Substitutions in an antibody Fv against a Vibrio DUF2635 domain-containing protein

Target, the DUF2635 domain-containing protein from Vibrio: MNKAKTANAPKTELILAPNKGLLVRHPDGKPLSKEGEKVKRTAYWVRRLKDKSVIELEKLPEKKAVEAKTPTEDAKA

Starting Fv, with heavy chain (HC) and light chain (LC) each numbered sequentially: VH: EVKLEESGGGLVQPGGSMKLSCAASGFAMTILNFDWVRQSPEKGLEWVAEIKDMMNSFATNYAESVKGRFTISRDDSRSVVYLQMNNLKPEDTGIYYCTGFDSMYWGQGTTLTVSS VL: DIVLTQSPASLAVSLGQRATISCRASESVELLNVDLMNWFQQKAGQPPKFLIYAASSLHSGVPARFSGSGSGTDFSLIIHPVEEDDTAVYFCQQIVKTPFTFGGGTKLEIK

In silico complex, binder last:
């Protein structure tokens, strides 16, 4: 069943945080921020959503809005 | 730098066996899936096998045409992915690529020729 | 299996013009509101080179004259303006479910 297409307007990024109690890493091995971080909408991250390793946030927490550079799609840049 | 480098291809007779290796350097192995993809003039690009990351218990999937004959495996301590190929057939002939990170990275390929 | 049908099989385009390559999937390639469709460029004697992921997102370092569009089952790779360096075969690939199938390829030539 397809969800309505209005959720997560077609953008190039996802805002993700690890699901509770999990250590989740970028493809280069660095930890994904527990507070959440912008990442590119790659298959890697979509699969982490599917297997529930991560959760999607609507926005970064206000106390720590991280203007982090999203990891590149290459596993090492 | 991320790099995938295949080796182990060559000429083999029908019914024979061959083991391919893929040296994977430059990233954390256990969090990544890897695949083998082959290419031939007759069938074009054809996905062969996948091995998933540690979170997915290194589960494997195979193309129907190779199921039961090919085995993908990985040794993360050595940063290598393998493809064991048994009971080879002429239609298995092609260039075999190791791929990682959902096909973002490709090795240079290693050629397998199955011919009498 | 998801069958990907590319069209045309080949095309010749003048320098500076637009090239449009179609990829039609036999079923949806969407996962969690993302179309998991990749596009690749392959030049003779080389492995495929990653161009586009998620149907429309450019891989780092890919020129902006490449773009991808479409959703669900109908996808296009667009090259505008076409340059000499674009002579290659182009492939689509779905990675939503195994077997991760490829299109048959489209050969682009500069006429």
């Amino acid at each position: 069943m397809n969800k309505a297409k209005t959720a997560n307007a077609p953008k190039t990024e996802l805002i993700l945080a690890p699901n509770k109690g999990l250590l989740v890493r970028h493809p280069d091995g660095k930890p994904l921020s527990k507070e959440g971080e912008k990442v590119k909408r790659t298959a890697y991250w979509v699969r982490r959503l599917k297997d529930k390793s991560v959760i999607e946030l609507e926005k970064l927490p206000e106390k720590k809005a991280v203007e982090a550079k999203t990891p590149t799609e290459d596993a090492k840049a | 730098e991320v790099k995938l480098e295949e080796s182990g291809g060559g000429l083999v007779q029908p019914g024979g066996s061959m083991k391919l290796s893929c040296a994977a350097s430059g990233f954390a192995m256990t969090i990544l899936n890897f695949d083998w993809v082959r290419q031939s003039p007759e069938k074009g690009l054809e996905w062969v096998a996948e091995i998933k990351d540690m979170m997915n218990s290194f589960a494997t999937n195979y193309a129907e045409s190779v199921k039961g004959r090919f085995t993908i495996s990985r040794d993360d301590s050595r940063s290598v992915v393998y493809l064991q190929m048994n009971n080879l057939k002429p239609e298995d002939t092609g260039i075999y690529y190791c791929t990682g990170f959902d096909s973002m990275y490709w090795g240079q390929g290693t050629t397998l020729t199955v011919s009498s | 299996d998801i069958v990907l049908t590319q069209s045309p099989a080949s095309l010749a385009v003048s320098l500076g013009q637009r090239a449009t390559i179609s990829c039609r999937a036999s079923e949806s390639v969407e996962l969690l509101n993302v179309d998991l469709m990749n596009w690749f460029q392959q030049k003779a004697g080389q492995p495929p080179k990653f161009l586009i992921y998620a149907a429309s997102s450019l891989h780092s370092g890919v020129p902006a004259r490449f773009s991808g569009s479409g959703s669900g089952t109908d996808f296009s790779l667009i090259i505008h303006p076409v340059e000499e360096d674009d002579t290659a075969v182009y492939f689509c690939q779905q990675i939503v479910k195994t077997p991760f199938t490829f299109g048959g390829g489209t050969k682009l030539e500069i006429k």

Every structure and binding outcome described here is a computed prediction, not a measurement.

1. Problem: Is LC N33D a good idea or a bad idea for binding? Solution: A bad idea, as predicted binding drops. LC Asn33, in CDR-L1, only grazes target Arg41. Aspartate might seem to suit an arginine neighbour, yet the variant has no reliable pose, and so faint a contact does not explain why. The starting design remains the parent.

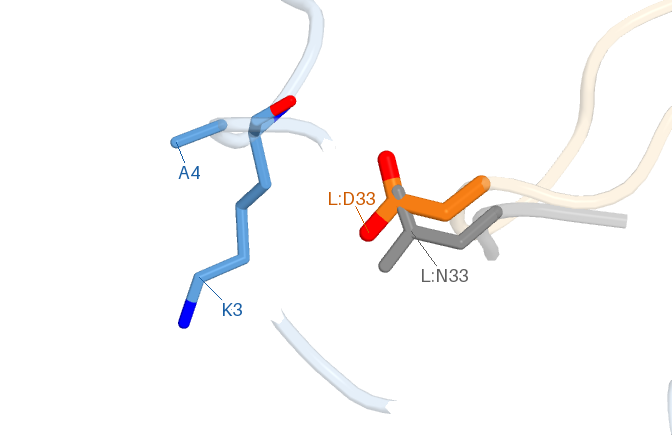
LC N33D laid onto the parent's pose near target Lys3 and Ala4, with the old side chain gray, the new one orange and target residues blue. Here and below, any dashes link polar atoms that lie close in one sampled model; the description keeps to bonds found in a majority of the models.

2. Problem: Is LC V96I tolerated without loss of affinity? Solution: No, predicted affinity is lost. LC Val96, in CDR-L3, brushes target Arg47. Isoleucine adds just one carbon, but the complex is no longer modelled with confidence, for reasons the contacts leave open. The parent keeps valine.

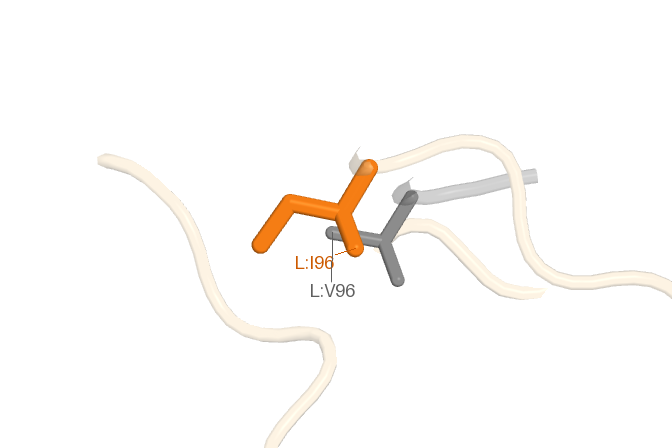
LC V96I, with no target residue close enough to be drawn.

3. Problem: Does the HC A28G variant outperform the parent at binding? Solution: No, it is predicted to underperform. HC Ala28, in CDR-H1, lies lightly against target Pro27 and Gly29, and no dependable pose emerges with glycine. Removing the methyl group may make the loop too flexible. Alanine stays.

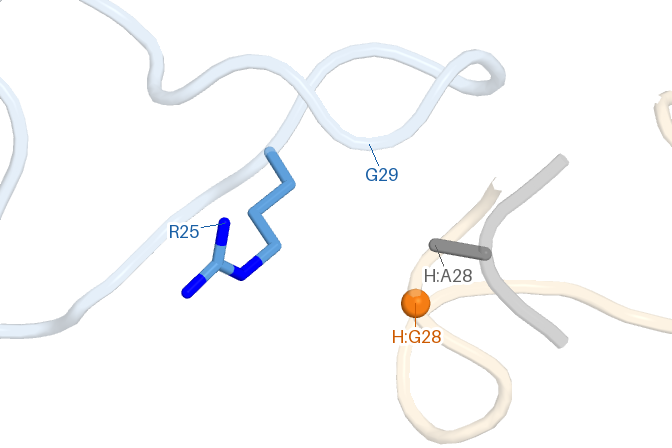
HC A28G beside target Arg25 and Gly29.

4. Problem: HC D102F, good idea or bad idea for binding? Solution: Bad idea; modelled binding weakens. HC Asp102, in CDR-H3, packs against target Ala43, hydrogen-bonds to the backbone of Tyr44 and forms a salt bridge with Arg47. Phenylalanine can supply neither polar interaction, which probably explains why its pose is uncertain. The parent is unchanged.

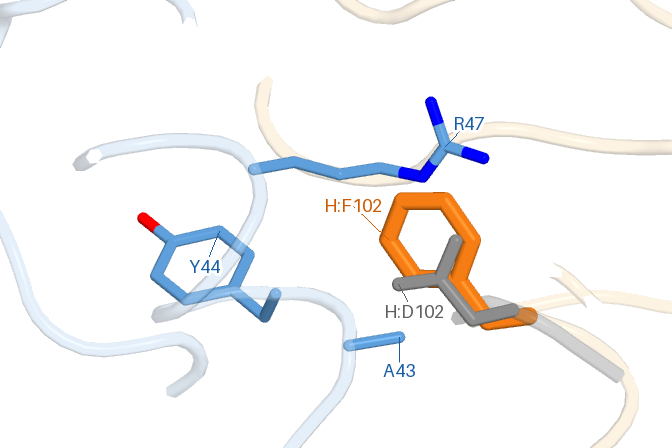
HC D102F with target Ala43, Tyr44 and Arg47.

5. Problem: Is HC Y105L tolerated without loss of affinity? Solution: No, computed affinity falls. HC Tyr105, at the end of CDR-H3, makes only glancing contact with target Lys76, and the leucine variant cannot be placed reliably. The ring may matter more for supporting the antibody's own loop than for touching the target. Tyrosine is retained.

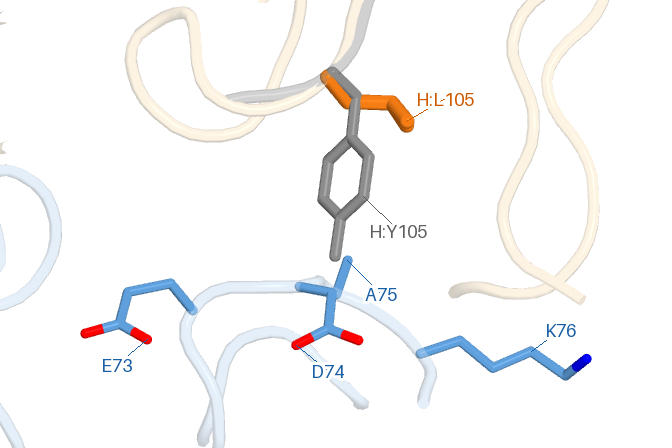
HC Y105L laid onto the parent's pose near target Glu73, Asp74, Ala75 and Lys76.

6. Problem: Does HC D102L with LC V34P/S57D outperform the parent at binding? Solution: No, it is predicted to underperform by a wide margin, with no trustworthy pose. Leucine removes the HC Asp102 charge that pairs with target Arg47. Proline constrains CDR-L1 where LC Val34 rests on target Arg41 and Val46, and aspartate adds charge where LC Ser57, in CDR-L2, skims target Thr12. Losing the salt bridge is a plausible cause, as in round 4, but the three effects cannot be separated. None is kept.

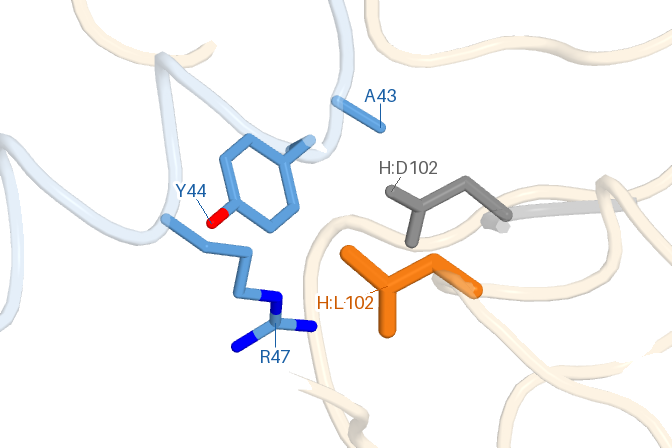
HC D102L with target Ala43, Tyr44 and Arg47.

7. Problem: Is HC I31V a good idea or a bad idea for binding? Solution: A good idea, as predicted affinity rises. HC Ile31, in CDR-H1, packs against target Arg25 and Pro27. Valine keeps both contacts, reaches target Tyr44 and gains a backbone hydrogen bond to target Arg48, while HC Ala28 now rests on target Asp28. The shorter side chain seems to let the loop settle closer. This variant becomes the parent.

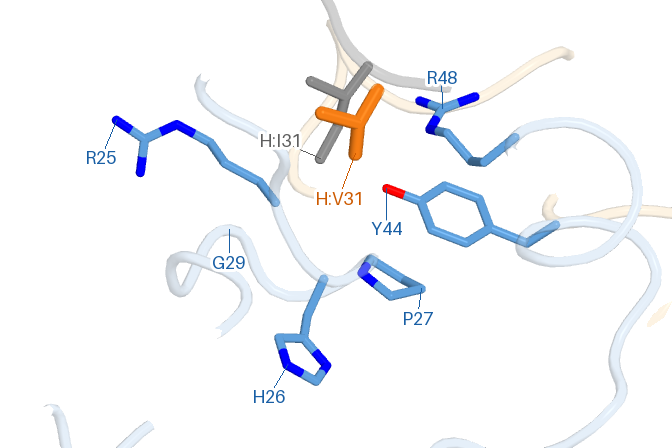
HC I31V among target Arg25, His26, Pro27, Gly29, Tyr44 and Arg48.

8. Problem: Is HC F101D tolerated without loss of affinity? Solution: Yes, and predicted affinity even improves. HC Phe101, in CDR-H3, packs against target Pro27 and Tyr44, which aspartate hardly reaches. In CDR-H2, HC Asn56 gains a hydrogen bond to target Asp51, though HC Asp53 also comes near that like charge. Two hydrogen bonds disappear, from the HC Val31 backbone to target Arg48 and from HC Asp102 to the target Tyr44 backbone. This mixed exchange does not readily explain the gain, although an extra negative charge may suit so basic a target surface. HC Asp101 joins the parent.

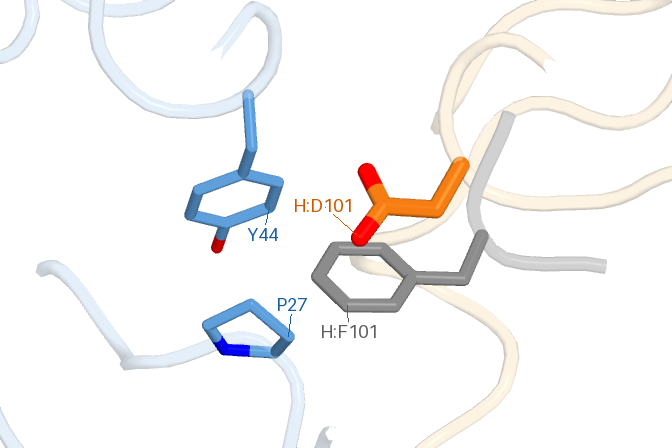
HC F101D beside target Pro27 and Tyr44.

9. Problem: Does the HC V31I variant outperform the parent at binding? Solution: No, it is predicted to underperform badly. HC Val31 sits against target Arg25, Pro27 and Tyr44, and restoring isoleucine leaves no convincing pose. Isoleucine does fit in the starting design, so its extra carbon may be harder to accommodate alongside HC Asp101. The benefit of round 8 appears to depend on valine, which stays.

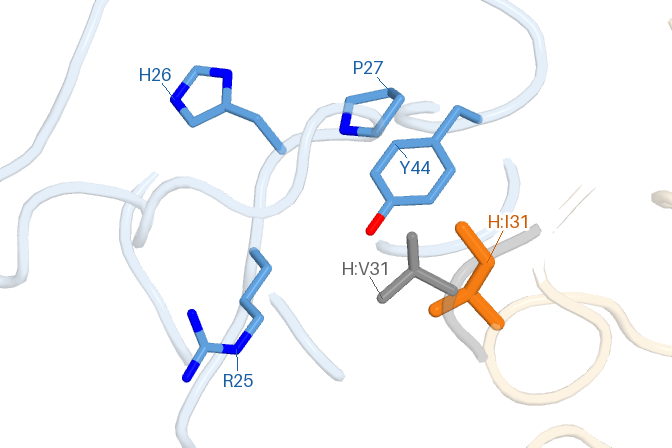
HC V31I with target Arg25, His26, Pro27 and Tyr44.

10. Problem: LC Y53W, good idea or bad idea for binding? Solution: Bad idea; predicted binding drops sharply. LC Tyr53 is a framework residue that lies against target Arg41 and Thr42. Tryptophan is also aromatic, but it yields no reliable pose, perhaps because its double ring is too broad for the space. The parent keeps tyrosine.

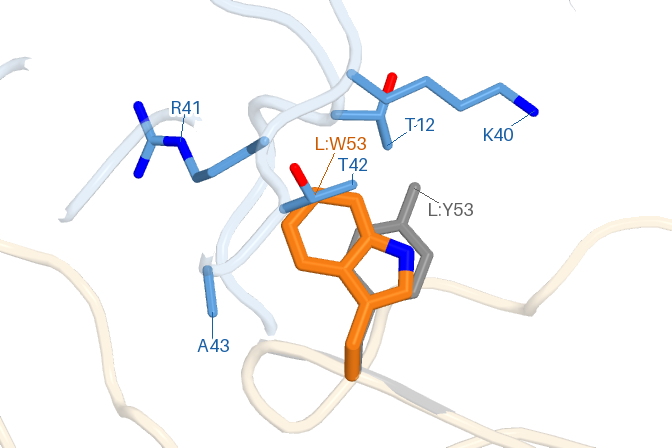
LC Y53W laid onto the parent's pose near target Thr12, Lys40, Arg41, Thr42 and Ala43.

11. Problem: Is HC D53E/Y105L with LC V34W tolerated without loss of affinity? Solution: No, much of the predicted affinity is lost, and the pose is uncertain. Glutamate lengthens HC Asp53, which forms a salt bridge with target Arg48 close to target Asp51. Tryptophan adds bulk where LC Val34 meets target Arg41 and Val46. HC Tyr105 has no lasting target contact, but leucine there is already unfavorable alone in round 5. Any of the three could contribute, and all are dropped.

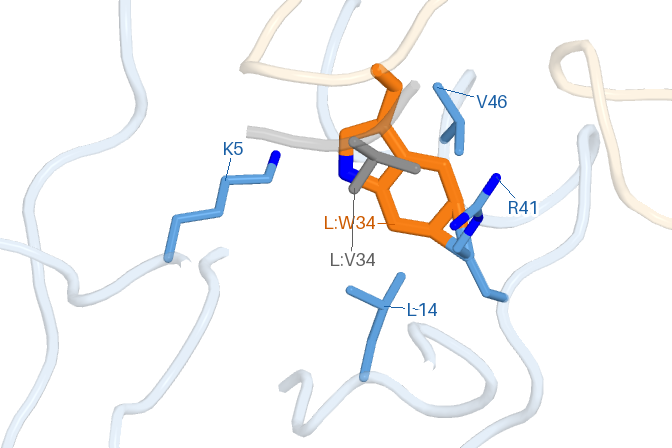
LC V34W with target Lys5, Leu14, Arg41 and Val46.

12. Problem: Does HC Y105L with LC N33Q/V34M outperform the parent at binding? Solution: No, it falls far short in the prediction. LC Met34 keeps valine's contacts with target Arg41 and Val46 and adds Leu14. LC Gln33 brushes target Lys5 instead of Lys3 and Arg41, and HC position 105 stays clear of the target. These contacts do not account for the loss, although HC Y105L is again a suspect. The parent stands.

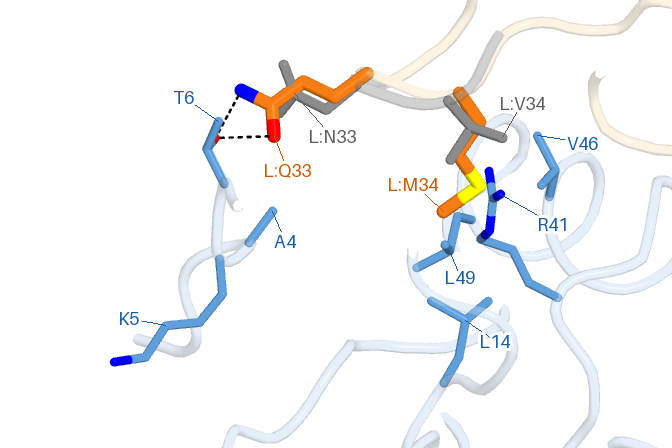
LC N33Q/V34M with target Ala4, Lys5, Thr6, Leu14, Arg41, Val46 and Leu49.

13. Problem: Is HC Y105I with LC L31P/S57T a good idea or a bad idea for binding? Solution: A bad idea, as modelled binding falls steeply. Proline gives up the packing of LC Leu31, in CDR-L1, against target Val46 and Lys50. LC Thr57 hydrogen-bonds to target Arg41 and the Lys11 backbone, where serine only skims Thr12, and HC position 105 still makes no steady contact. The pose moves: HC Val31 and HC Asn33 gain hydrogen bonds to target Arg47, which HC Asn33 also packs against, but HC Val31 leaves target Pro27 and HC Leu32 leaves both Pro27 and Tyr44. The new polar contacts apparently cannot replace the lost hydrophobic packing, though no single substitution can be blamed. None is carried forward.

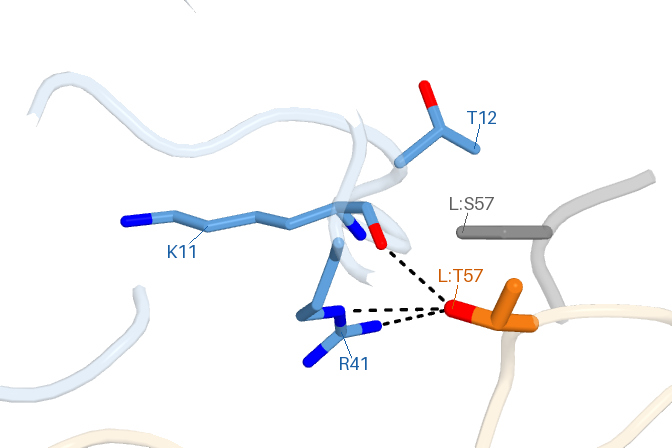
LC S57T with target Lys11, Thr12 and Arg41.

14. Problem: Is LC N33Y tolerated without loss of affinity? Solution: No, the predicted loss is large. LC Asn33 only grazes target Lys3 and Arg41, and the tyrosine variant has no dependable pose. Since aspartate also fares poorly here, this position may be sensitive through the shape of CDR-L1 more than through target contact. The parent is unchanged.

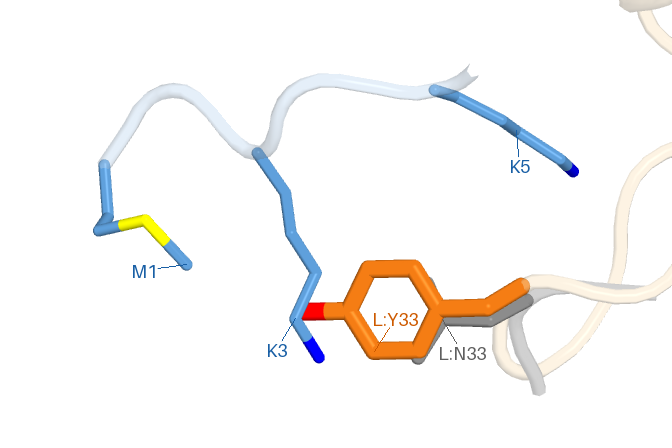
LC N33Y laid onto the parent's pose near target Met1, Lys3 and Lys5.

15. Problem: Does HC D101G/Y105F with LC L31I outperform the parent at binding? Solution: No, it is predicted to do far worse. LC Ile31 packs against target Val46 and Lys50 just as leucine does. HC Gly101 loses aspartate's faint contact with target Pro27 and Tyr44, and HC Phe105, like tyrosine, stays off the target. Such small contact changes explain little; a looser CDR-H3 or the missing charge may be involved. All three are discarded.

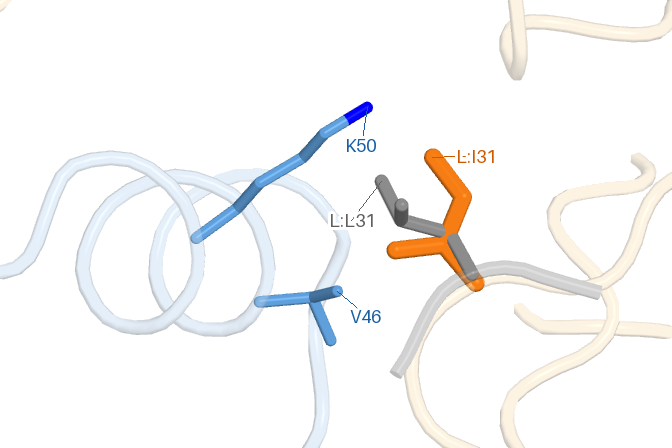
LC L31I against target Val46 and Lys50.

16. Problem: HC M104Q with LC N33G/V34T, good idea or bad idea for binding? Solution: Good idea, predicted affinity rises. Threonine is close to valine in shape, so LC Thr34 keeps the packing against target Arg41 and Val46 while adding a hydrogen bond to Arg41. LC Gly33 gives up asparagine's faint contacts, and LC Tyr53 no longer rests on target Arg41. HC position 104, in CDR-H3, has no steady target contact before or after. The hydrogen bond is an appealing explanation, but no substitution here is tested alone. All three are kept.

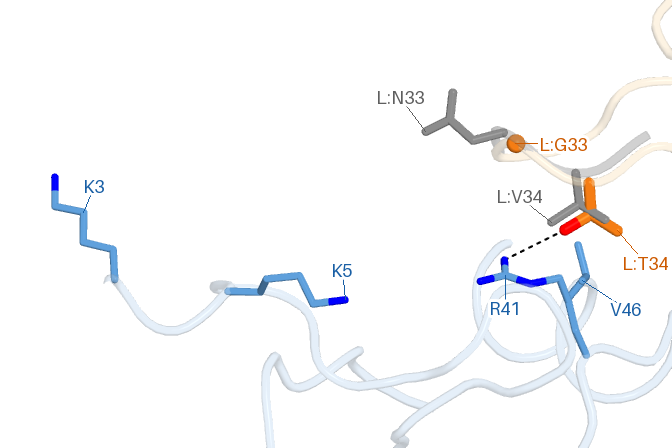
LC N33G/V34T with target Lys3, Lys5, Arg41 and Val46.

The best design carries HC I31V/F101D/M104Q and LC N33G/V34T. It is predicted to bind far better than the starting design, with a confidently modelled interface.

Final sequence: VH: EVKLEESGGGLVQPGGSMKLSCAASGFAMTVLNFDWVRQSPEKGLEWVAEIKDMMNSFATNYAESVKGRFTISRDDSRSVVYLQMNNLKPEDTGIYYCTGDDSQYWGQGTTLTVSS VL: DIVLTQSPASLAVSLGQRATISCRASESVELLGTDLMNWFQQKAGQPPKFLIYAASSLHSGVPARFSGSGSGTDFSLIIHPVEEDDTAVYFCQQIVKTPFTFGGGTKLEIK

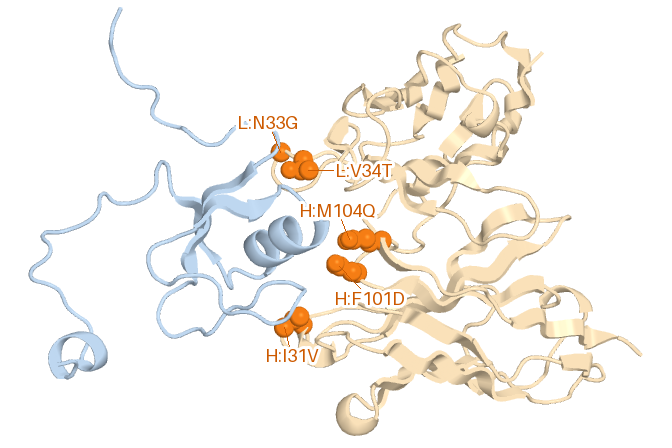
The whole final complex, with the target pale blue, the binder pale orange and the side chains that differ from the start shown as orange spheres.

Against this target, the predictions favor a binder that covers the helix from Ala43 to Asp51 and the loop around Pro27. They favor short acidic side chains opposite the helix's arginines: HC Asp102 for target Arg47 and HC Asp53 for target Arg48. The LC Ile95 backbone adds a hydrogen bond to target Arg47, and HC Asn56 offers a neutral partner to target Asp51.

Aliphatic side chains carry most of the packing. HC Val31 and HC Leu32 cover target Pro27 and Tyr44, and HC Ala28 meets target Asp28. LC Leu31 and LC Leu32 together cover target Val46, Leu49 and Lys50, while LC Leu36 rests on target Ala43 and HC Met55 on target Ser53. Target Arg41 appears to suit a small hydroxyl-bearing partner, LC Thr34, at least in the company of LC Gly33 and HC Gln104. Aspartate is favored over phenylalanine at HC 101, provided HC 31 is valine.

The predictions disfavor hydrophobic replacements for HC Asp102, tryptophan at LC 53, aspartate or tyrosine at LC 33, isoleucine at LC 96 and glycine at HC 28. The CDR-L1 prolines and the larger residues at LC 34 appear only in losing combinations, so the case against them is less certain. Every variant that replaces HC Tyr105 is predicted to bind worse, which suggests keeping it despite its lack of steady target contact.